Editing a nanobody against a DUF3303 protein

The target is a DUF3303 domain-containing protein from an Acidimicrobiia bacterium.

Target sequence: MAETTEFLIVAPILPGKREAWHRMMREVTGPRYEEWADHHRRMGVSREVVWEQRLPGMDLAIVAIDGVDPEAILDKMTVSDHPFDIWFRDTIVSVTGYLETAPDEIPAPTLVGKFEARTQQ

Starting nanobody (numbered sequentially, not by an antibody scheme): QVKLEESGGGLVQAGGSLRLSCAASGRTDDIILMGWFRQTPGKERELVAAITLINGVTHYADSVKGRFTISRDNAKSTVYLQMNSLKPEDTAVYYCAALTFPNLDLYWGPGTQVTVSS

Computed backbone of the complex, before any changes:
């Protein structure tokens, strides 16, 4: 319900990592929920929704994030030394490969505008 | 709706190269992923390569890593597959696919034949 900029992160779930991905999601939506909520507060995220889409030969994580400043959120995620954030970031990289390939950064910021104008329902 | 058109298929000798192109048209603003899949007769369609259009993350089947490269042209909603060091086992019909969000509709092109001769 917040007035926000919504942006998407789309990444493959790496081969053989489906169970680890589910385990991470169960941890943050269950026993570690308060830590995850605190993480969101520190990053400036007011809403996060996570989908898993299965395609022929790959699984895909789709994450919709509502926040004030998408670039700042990604920067904070990258540099944080908070113990939960380290675990969370390392786990995301392990199961999806997101952030793993760029020597110094995630791909250039793109386009939030491509999807924020559309609701197909 | 989304319409996909592949081009660039054909006959090539083993060790050669081809470049496939896929242009998306129609309601392309919702596309979050495009990719290439291939199918030989009697077998299931298999992933070759995919790229996310929001953040540019690429993914490849193990059988093509190091030989194939997927790329995109954001201005034209077009993706490319550069196929190098082609082998007879790469022979297949190659299909372009696009996934939309939030509806999660998967669109396919009509396919283009790639034939690699010994």
């Amino acid at each position: 319900m917040a007035e926000t900029t919504e942006f998407l992160i789309v990444a493959p779930i790496l081969p053989g990592k489906r169970e680890a991905w589910h385990r991470m999601m169960r941890e943050v939506t269950g026993p570690r929920y308060e830590e995850w909520a605190d993480h969101h507060r520190r990053m400036g995220v007011s809403r996060e929704v996570v989908w898993e889409q299965r395609l022929p030969g790959m699984d895909l994580a789709i994450v919709a994030i509502d926040g004030v400043d998408p670039e700042a959120i990604l920067d904070k995620m990258t540099v944080s030394d908070h113990p939960f954030d380290i675990w969370f970031r390392d786990t995301i990289v392990s199961v999806t490969g997101y952030l793993e390939t760029a020597p110094d950064e995630i791909p250039a910021p793109t386009l939030v505008g491509k999807f924020e104008a559309r609701t197909q329902q | 709706q989304v319409k996909l058109e592949e081009s660039g298929g054909g006959l090539v000798q083993a060790g050669g190269s081809l470049r496939l192109s896929c242009a998306a048209s129609g309601r392309t603003d919702d596309i979050i992923l495009m990719g290439w899949f291939r199918q030989t007769p009697g077998k299931e369609r298999e992933l070759v390569a995919a790229i996310t259009l929001i953040n540019g993350v690429t993914h490849y089947a193990d059988s093509v890593k190091g030989r194939f490269t997927i790329s995109r042209d954001n201005a034209k909603s077009t993706v490319y597959l550069q196929m190098n060091s082609l082998k007879p086992e790469d022979t297949a019909v190659y299909y372009c696919a696009a996934l939309t969000f939030p509806n999660l509709d998967l669109y396919w092109g009509p396919g283009t034949q790639v034939t690699v001769s010994s």

All structures and outcomes here come from computation, and none is an experimental measurement.

1. The first round pairs N55R in the nanobody's CDR2 with L106F in its CDR3, and the predicted verdict is destabilizing for binding. In the parent, meaning the best design so far, N55 hydrogen-bonds to the backbone of target V10 and L106 rests against target L55. The variant has no reliable placement on the target. Both new side chains are bulkier, so crowding is plausible, but neither can be singled out. The parent stays.

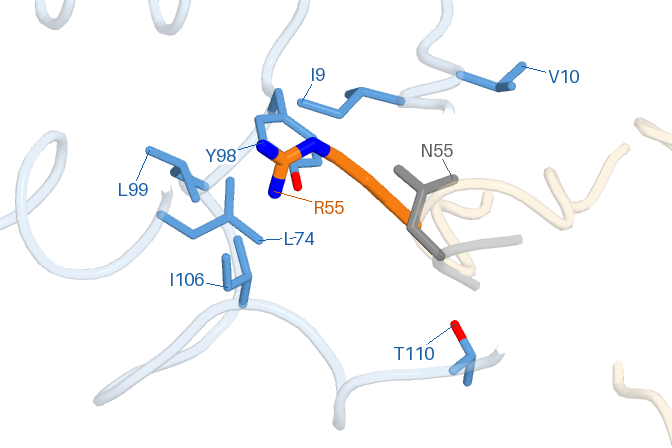
N55R overlaid on the parent's pose near target I9, V10 and Y98, with the old side chain gray, the new one orange and target residues blue. Only one of the repeated predictions is pictured each time, with dashes for its possible hydrogen bonds; only those that persist from model to model count as bonds in the text.

2. With R27Q in CDR1, predicted binding moves neither up nor down. Neither the arginine nor the glutamine keeps a steady hold on the target, which probably explains why losing the positive charge matters so little. The edit is not kept.

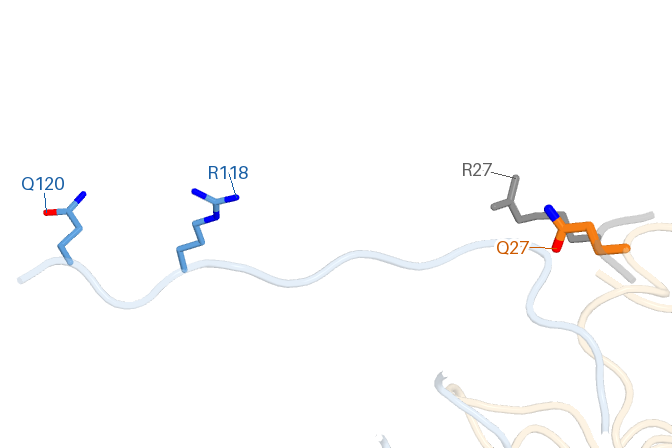
R27Q with target R118 and Q120.

3. L104Y in CDR3 is predicted to weaken binding. The parent's leucine lies against target Q53, whereas the tyrosine variant cannot be positioned with confidence. A broad, rigid ring may fit poorly here, though no specific clash can be established. Leucine stays.

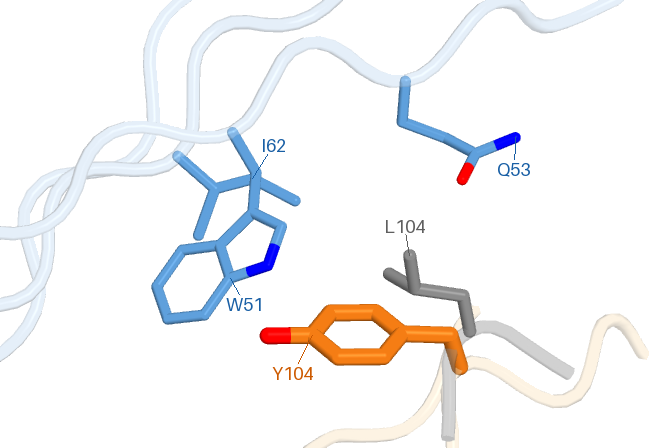
L104Y overlaid on the parent's pose beside target W51, Q53 and I62.

4. Here's the deal with L53E in CDR2: it is expected to bind about as well as the parent, and it is set aside. Neither side chain touches the target consistently. Nearby, nanobody N55 loses its hydrogen bond to target V10 and nanobody V57 leaves target P12, which suggests that this design can do without those contacts.

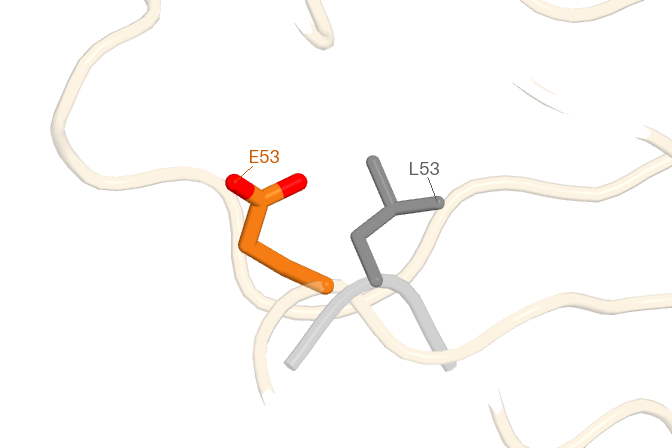
L53E, with no target residue close enough to draw.

5. Consider L104R, which improves predicted binding and gives a new parent. Leucine sits against target Q53, while arginine only grazes target W51 and Q53, so the contacts don't explain the gain. In general chemical terms, arginine suits such neighbors: it is long and flexible, and its charged tip can lie over a tryptophan ring or donate hydrogen bonds to a glutamine.

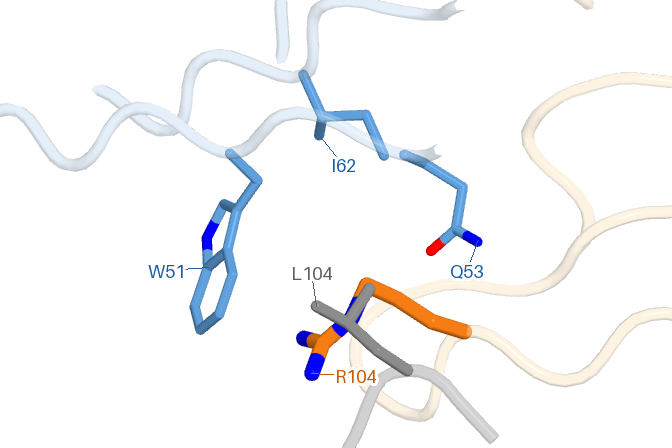
L104R beside target W51, Q53 and I62.

6. If L99I is introduced in CDR3, predicted binding is impaired. Leucine reaches target Q53 and L55, but isoleucine keeps only L55. The pose shifts, and nanobody framework residue F37 also comes to touch target L55. The two isomers are similarly hydrophobic, so shape is the likely issue, since isoleucine branches closer to the backbone. L99 is retained.

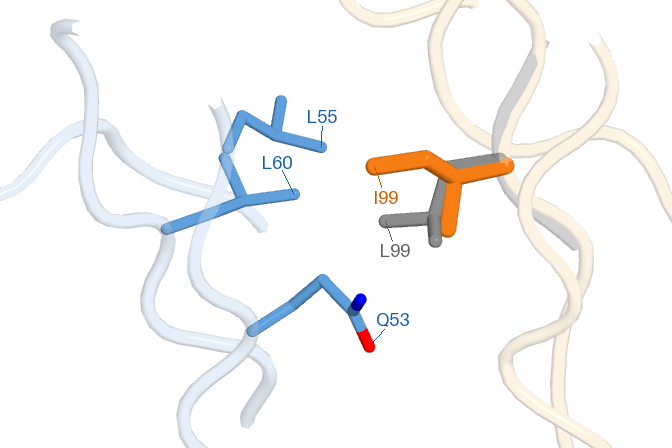
L99I near target Q53, L55 and L60, with the old binder overlaid on the new pose.

7. For F101L in CDR3, the predicted verdict is strongly destabilizing. The phenylalanine ring spans target L8, W51 and I62, a hydrophobic patch on the target's strands. With leucine, no dependable pose emerges. The inference is that being nonpolar is not enough here, and that the patch needs the broad face of an aromatic ring. F101 stays.

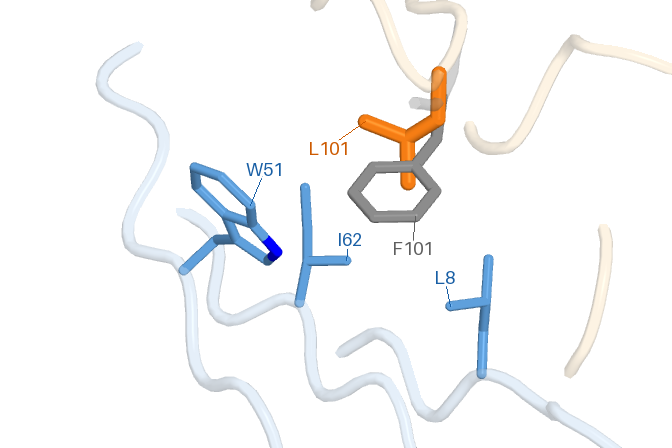
F101L overlaid on the parent's pose among target L8, W51 and I62.

8. H59L in CDR2 sends predicted binding in no clear direction. Histidine and leucine both lean on target P12, P15 and M58. Those side chains are all nonpolar, so the position seems to supply bulk, with little need for histidine's polar nitrogens. The parent keeps H59.

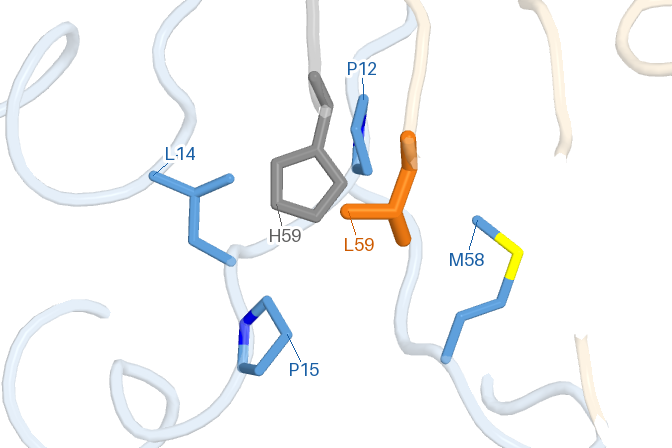
H59L with target P12, P15 and M58.

9. V57I in CDR2 is predicted to leave binding about unchanged. Valine touches target P12 and Y98, and the slightly larger isoleucine keeps both and adds target A11. The extra contact brings no evident benefit, so the edit is not carried forward.

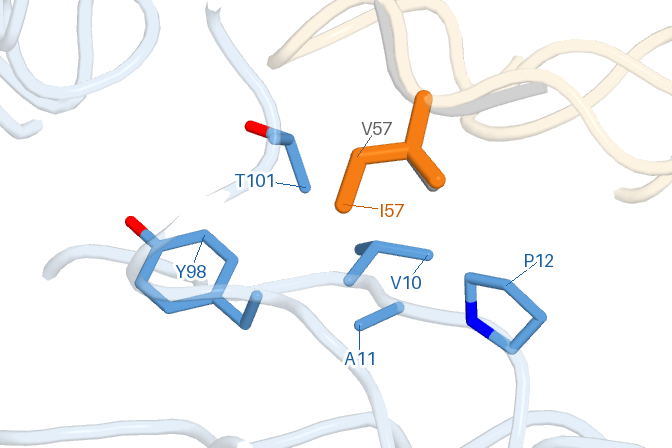
V57I near target A11, P12 and Y98, with the old binder overlaid on the new pose.

10. Take T52L in CDR2 together with F101L: this variant is expected to bind far worse. In the parent, T52 sits on target V10 and F101 covers target L8, W51 and I62, but the variant's placement is uncertain. F101L alone already carries a large predicted penalty, so this round says little about leucine at nanobody position 52. Both edits are dropped.

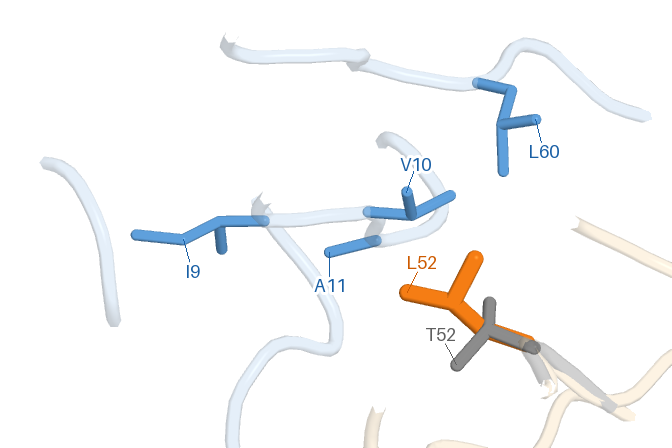
T52L overlaid on the parent's pose near target V10, A11 and L60.

11. Consider N55S, which worsens predicted binding. Asparagine hydrogen-bonds to the backbone of target V10, while the shorter serine merely brushes target V10 and Y98. Lost reach may contribute in this pose, but round 4 gives up the same bond at no clear cost, so the bond alone is an incomplete explanation. The parent is unchanged.

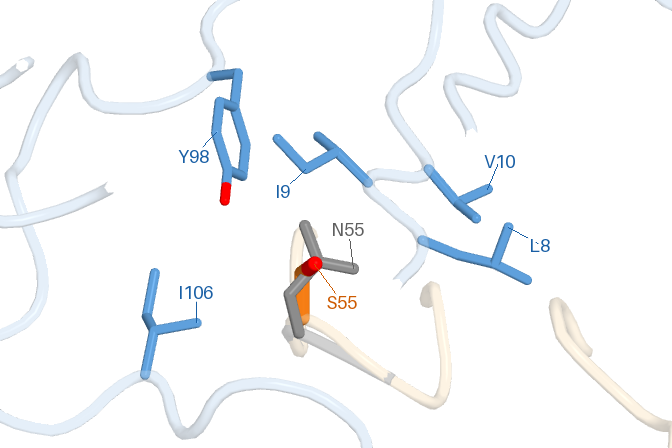
N55S near target V10 and Y98, with the old binder overlaid on the new pose.

12. If A50V goes into CDR2, the forecast for binding is essentially no change. Alanine and valine both meet target M58, but in the variant nanobody H59 loses its own contact with that methionine. The added bulk may simply trade one contact for another. Alanine stays.

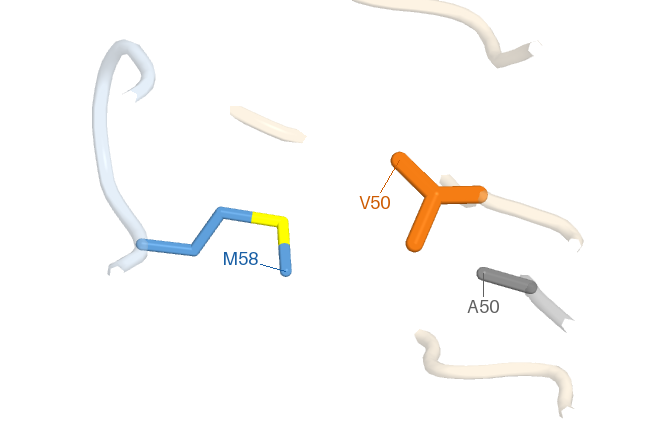
A50V against target M58.

13. This round combines V57Y with the reversion R104L, and the predicted verdict is destabilizing. Tyrosine keeps valine's contact with target P12, gives up target Y98 and hydrogen-bonds to the backbone of target T96. Leucine settles on target W51, where arginine only skims W51 and Q53. Undoing the gain of round 5 could account for the decline, but the tyrosine's share is unknown. Neither edit is kept.

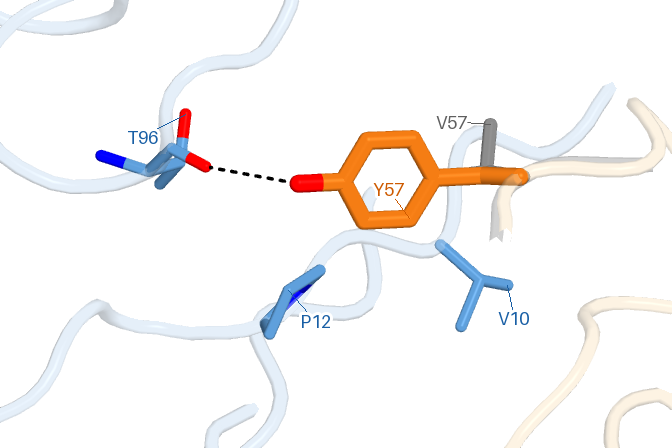
V57Y near target P12 and T96, with the old binder overlaid on the new pose.

14. With T52I, the direction of predicted binding is upward, and this becomes the parent. Threonine touches target V10, while isoleucine covers both V10 and A11. It keeps threonine's branching but replaces the hydroxyl with hydrocarbon, which plausibly suits these nonpolar neighbors. The pose also shifts: nanobody I54 gains contact with target V10 and a backbone hydrogen bond to target T110. Meanwhile nanobody I32 leaves target V10, and nanobody V57 and H59 leave target P12. The benefit may come from this reseating as much as from the side chain itself.

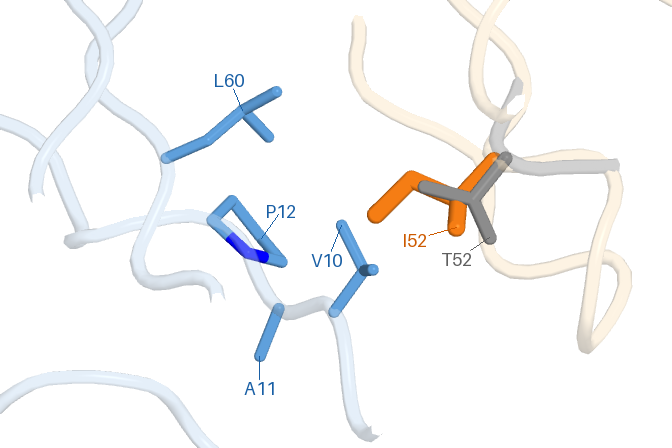
T52I beside target V10 and A11, with the old binder overlaid on the new pose.

15. N55S and V57A together are predicted to strengthen binding, and both are carried forward. In the shifted parent, N55 bonds to the backbone of target V10 and rests on target P107, which V57 only just reaches. Serine keeps the P107 contact without the bond, and alanine has no lasting target contact. These losses don't explain a gain, though smaller residues might let the loop sit more comfortably. N55S has the opposite outcome in round 11, and the difference could lie in I52, A57 or both.

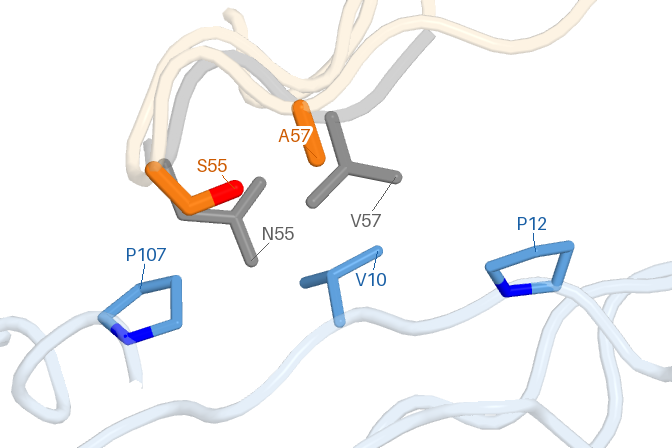
N55S and V57A near target V10, P12 and P107.

16. Here's how R104V comes out: it is modelled to bind far worse. In the current parent, arginine lies against target W51 and I62 and hydrogen-bonds to target Q53. Valine is short, has no side-chain hydrogen-bond donor and hardly reaches Q53. New contacts from nanobody I32 to target V10 and nanobody I52 to target A11 do not compensate. Arginine's length and polar tip both seem useful, and it stays.

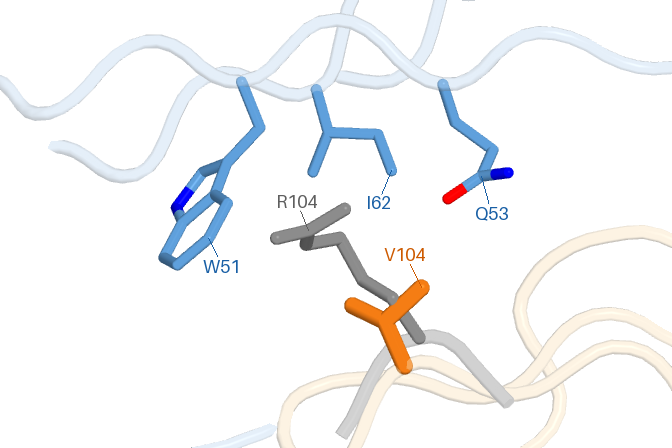
R104V beside target W51, Q53 and I62.

17. Consider R104L with L106Y, a pair that greatly worsens predicted binding and leaves no trustworthy pose. The edits remove the arginine that engages target W51, I62 and Q53 and put a larger, more polar residue where leucine meets target L55. The result fits the preference for arginine, but the tyrosine's effect cannot be separated out. The parent stands.

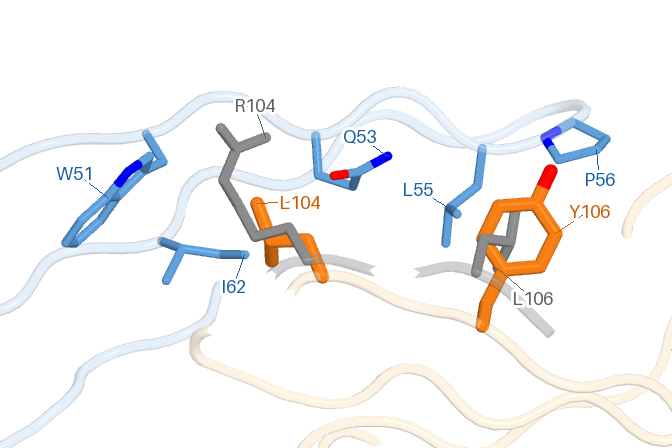
R104L and L106Y with target W51, Q53, L55 and I62.

18. If I54L in CDR2 and F101Y are introduced together, predicted binding is about the same. Isoleucine touches target L8, V10 and T110 and makes a backbone hydrogen bond to T110, while leucine retains only L8. Tyrosine preserves the ring's contacts with target L8, W51 and I62, and adds a hydrogen bond to target E6. Nanobody I32 also picks up target L8. A loss and a gain may be cancelling, or both edits may be neutral. Neither is adopted.

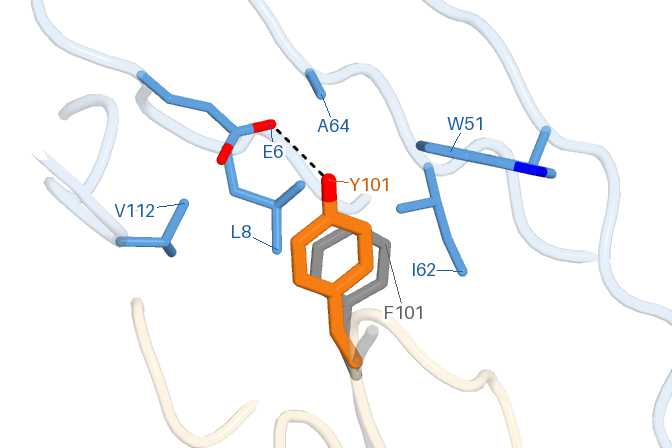
F101Y with target E6, L8, W51 and I62.

19. For S55M, the predicted verdict is destabilizing. Serine rests on target P107, whereas methionine reaches to target I9 and V10, and nanobody R104 gains packing against target Q53. The added contacts don't account for a decline, though a long side chain may be awkward to accommodate in this CDR2 arrangement. Serine stays.

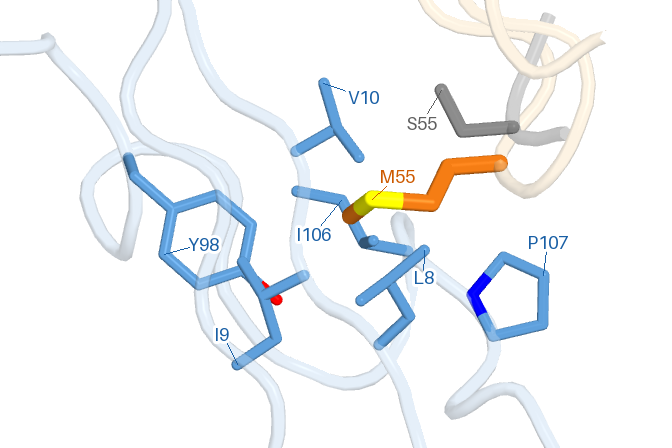
S55M near target I9, V10 and P107.

The best design overall is the one from round 15, carrying T52I, N55S, V57A and L104R. It is predicted to bind far better than the starting nanobody, with moderate confidence in the modelled interface.

Final nanobody: QVKLEESGGGLVQAGGSLRLSCAASGRTDDIILMGWFRQTPGKERELVAAIILISGATHYADSVKGRFTISRDNAKSTVYLQMNSLKPEDTAVYYCAALTFPNRDLYWGPGTQVTVSS

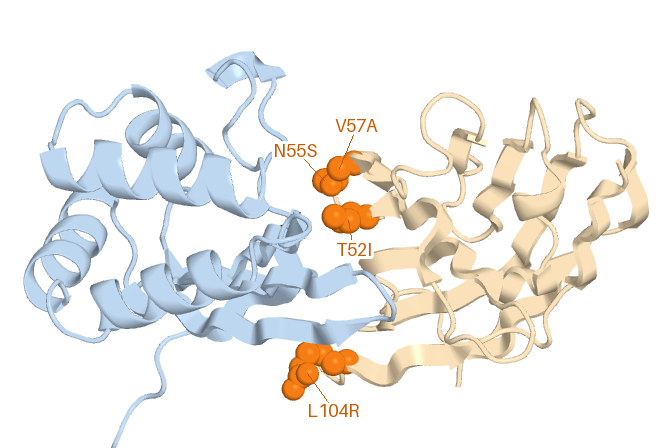
The whole final complex, with the target pale blue, the binder pale orange and side chains that differ from the start as orange spheres.

So what does this target want? The predictions favor mostly hydrophobic coverage of its strands. In CDR3, that means an aromatic ring at 101 over target L8, W51 and I62, and arginine at 104, which lies along target W51 and I62 and bonds to target Q53. Leucine is preferred to isoleucine at nanobody position 99, next to target Q53.

In CDR2, the predictions favor isoleucine at 52 against target V10, with nanobody I54 covering target L8, V10 and T110. Alongside I52, the small pair S55 and A57 does better than the original residues. Nonpolar contacts complete the interface: nanobody L33, F37, L47, A50, H59, L106 and W108 together cover the target stretch from L55 to L60.

The nanobody edits the predictions disfavor are leucine at 101, valine or tyrosine at 104, isoleucine at 99 and methionine at 55, as well as N55S alone in a design that still has T52 and V57. Aromatics at nanobody position 106 appear only in pairs that fare worse, so they are suspect but untested on their own.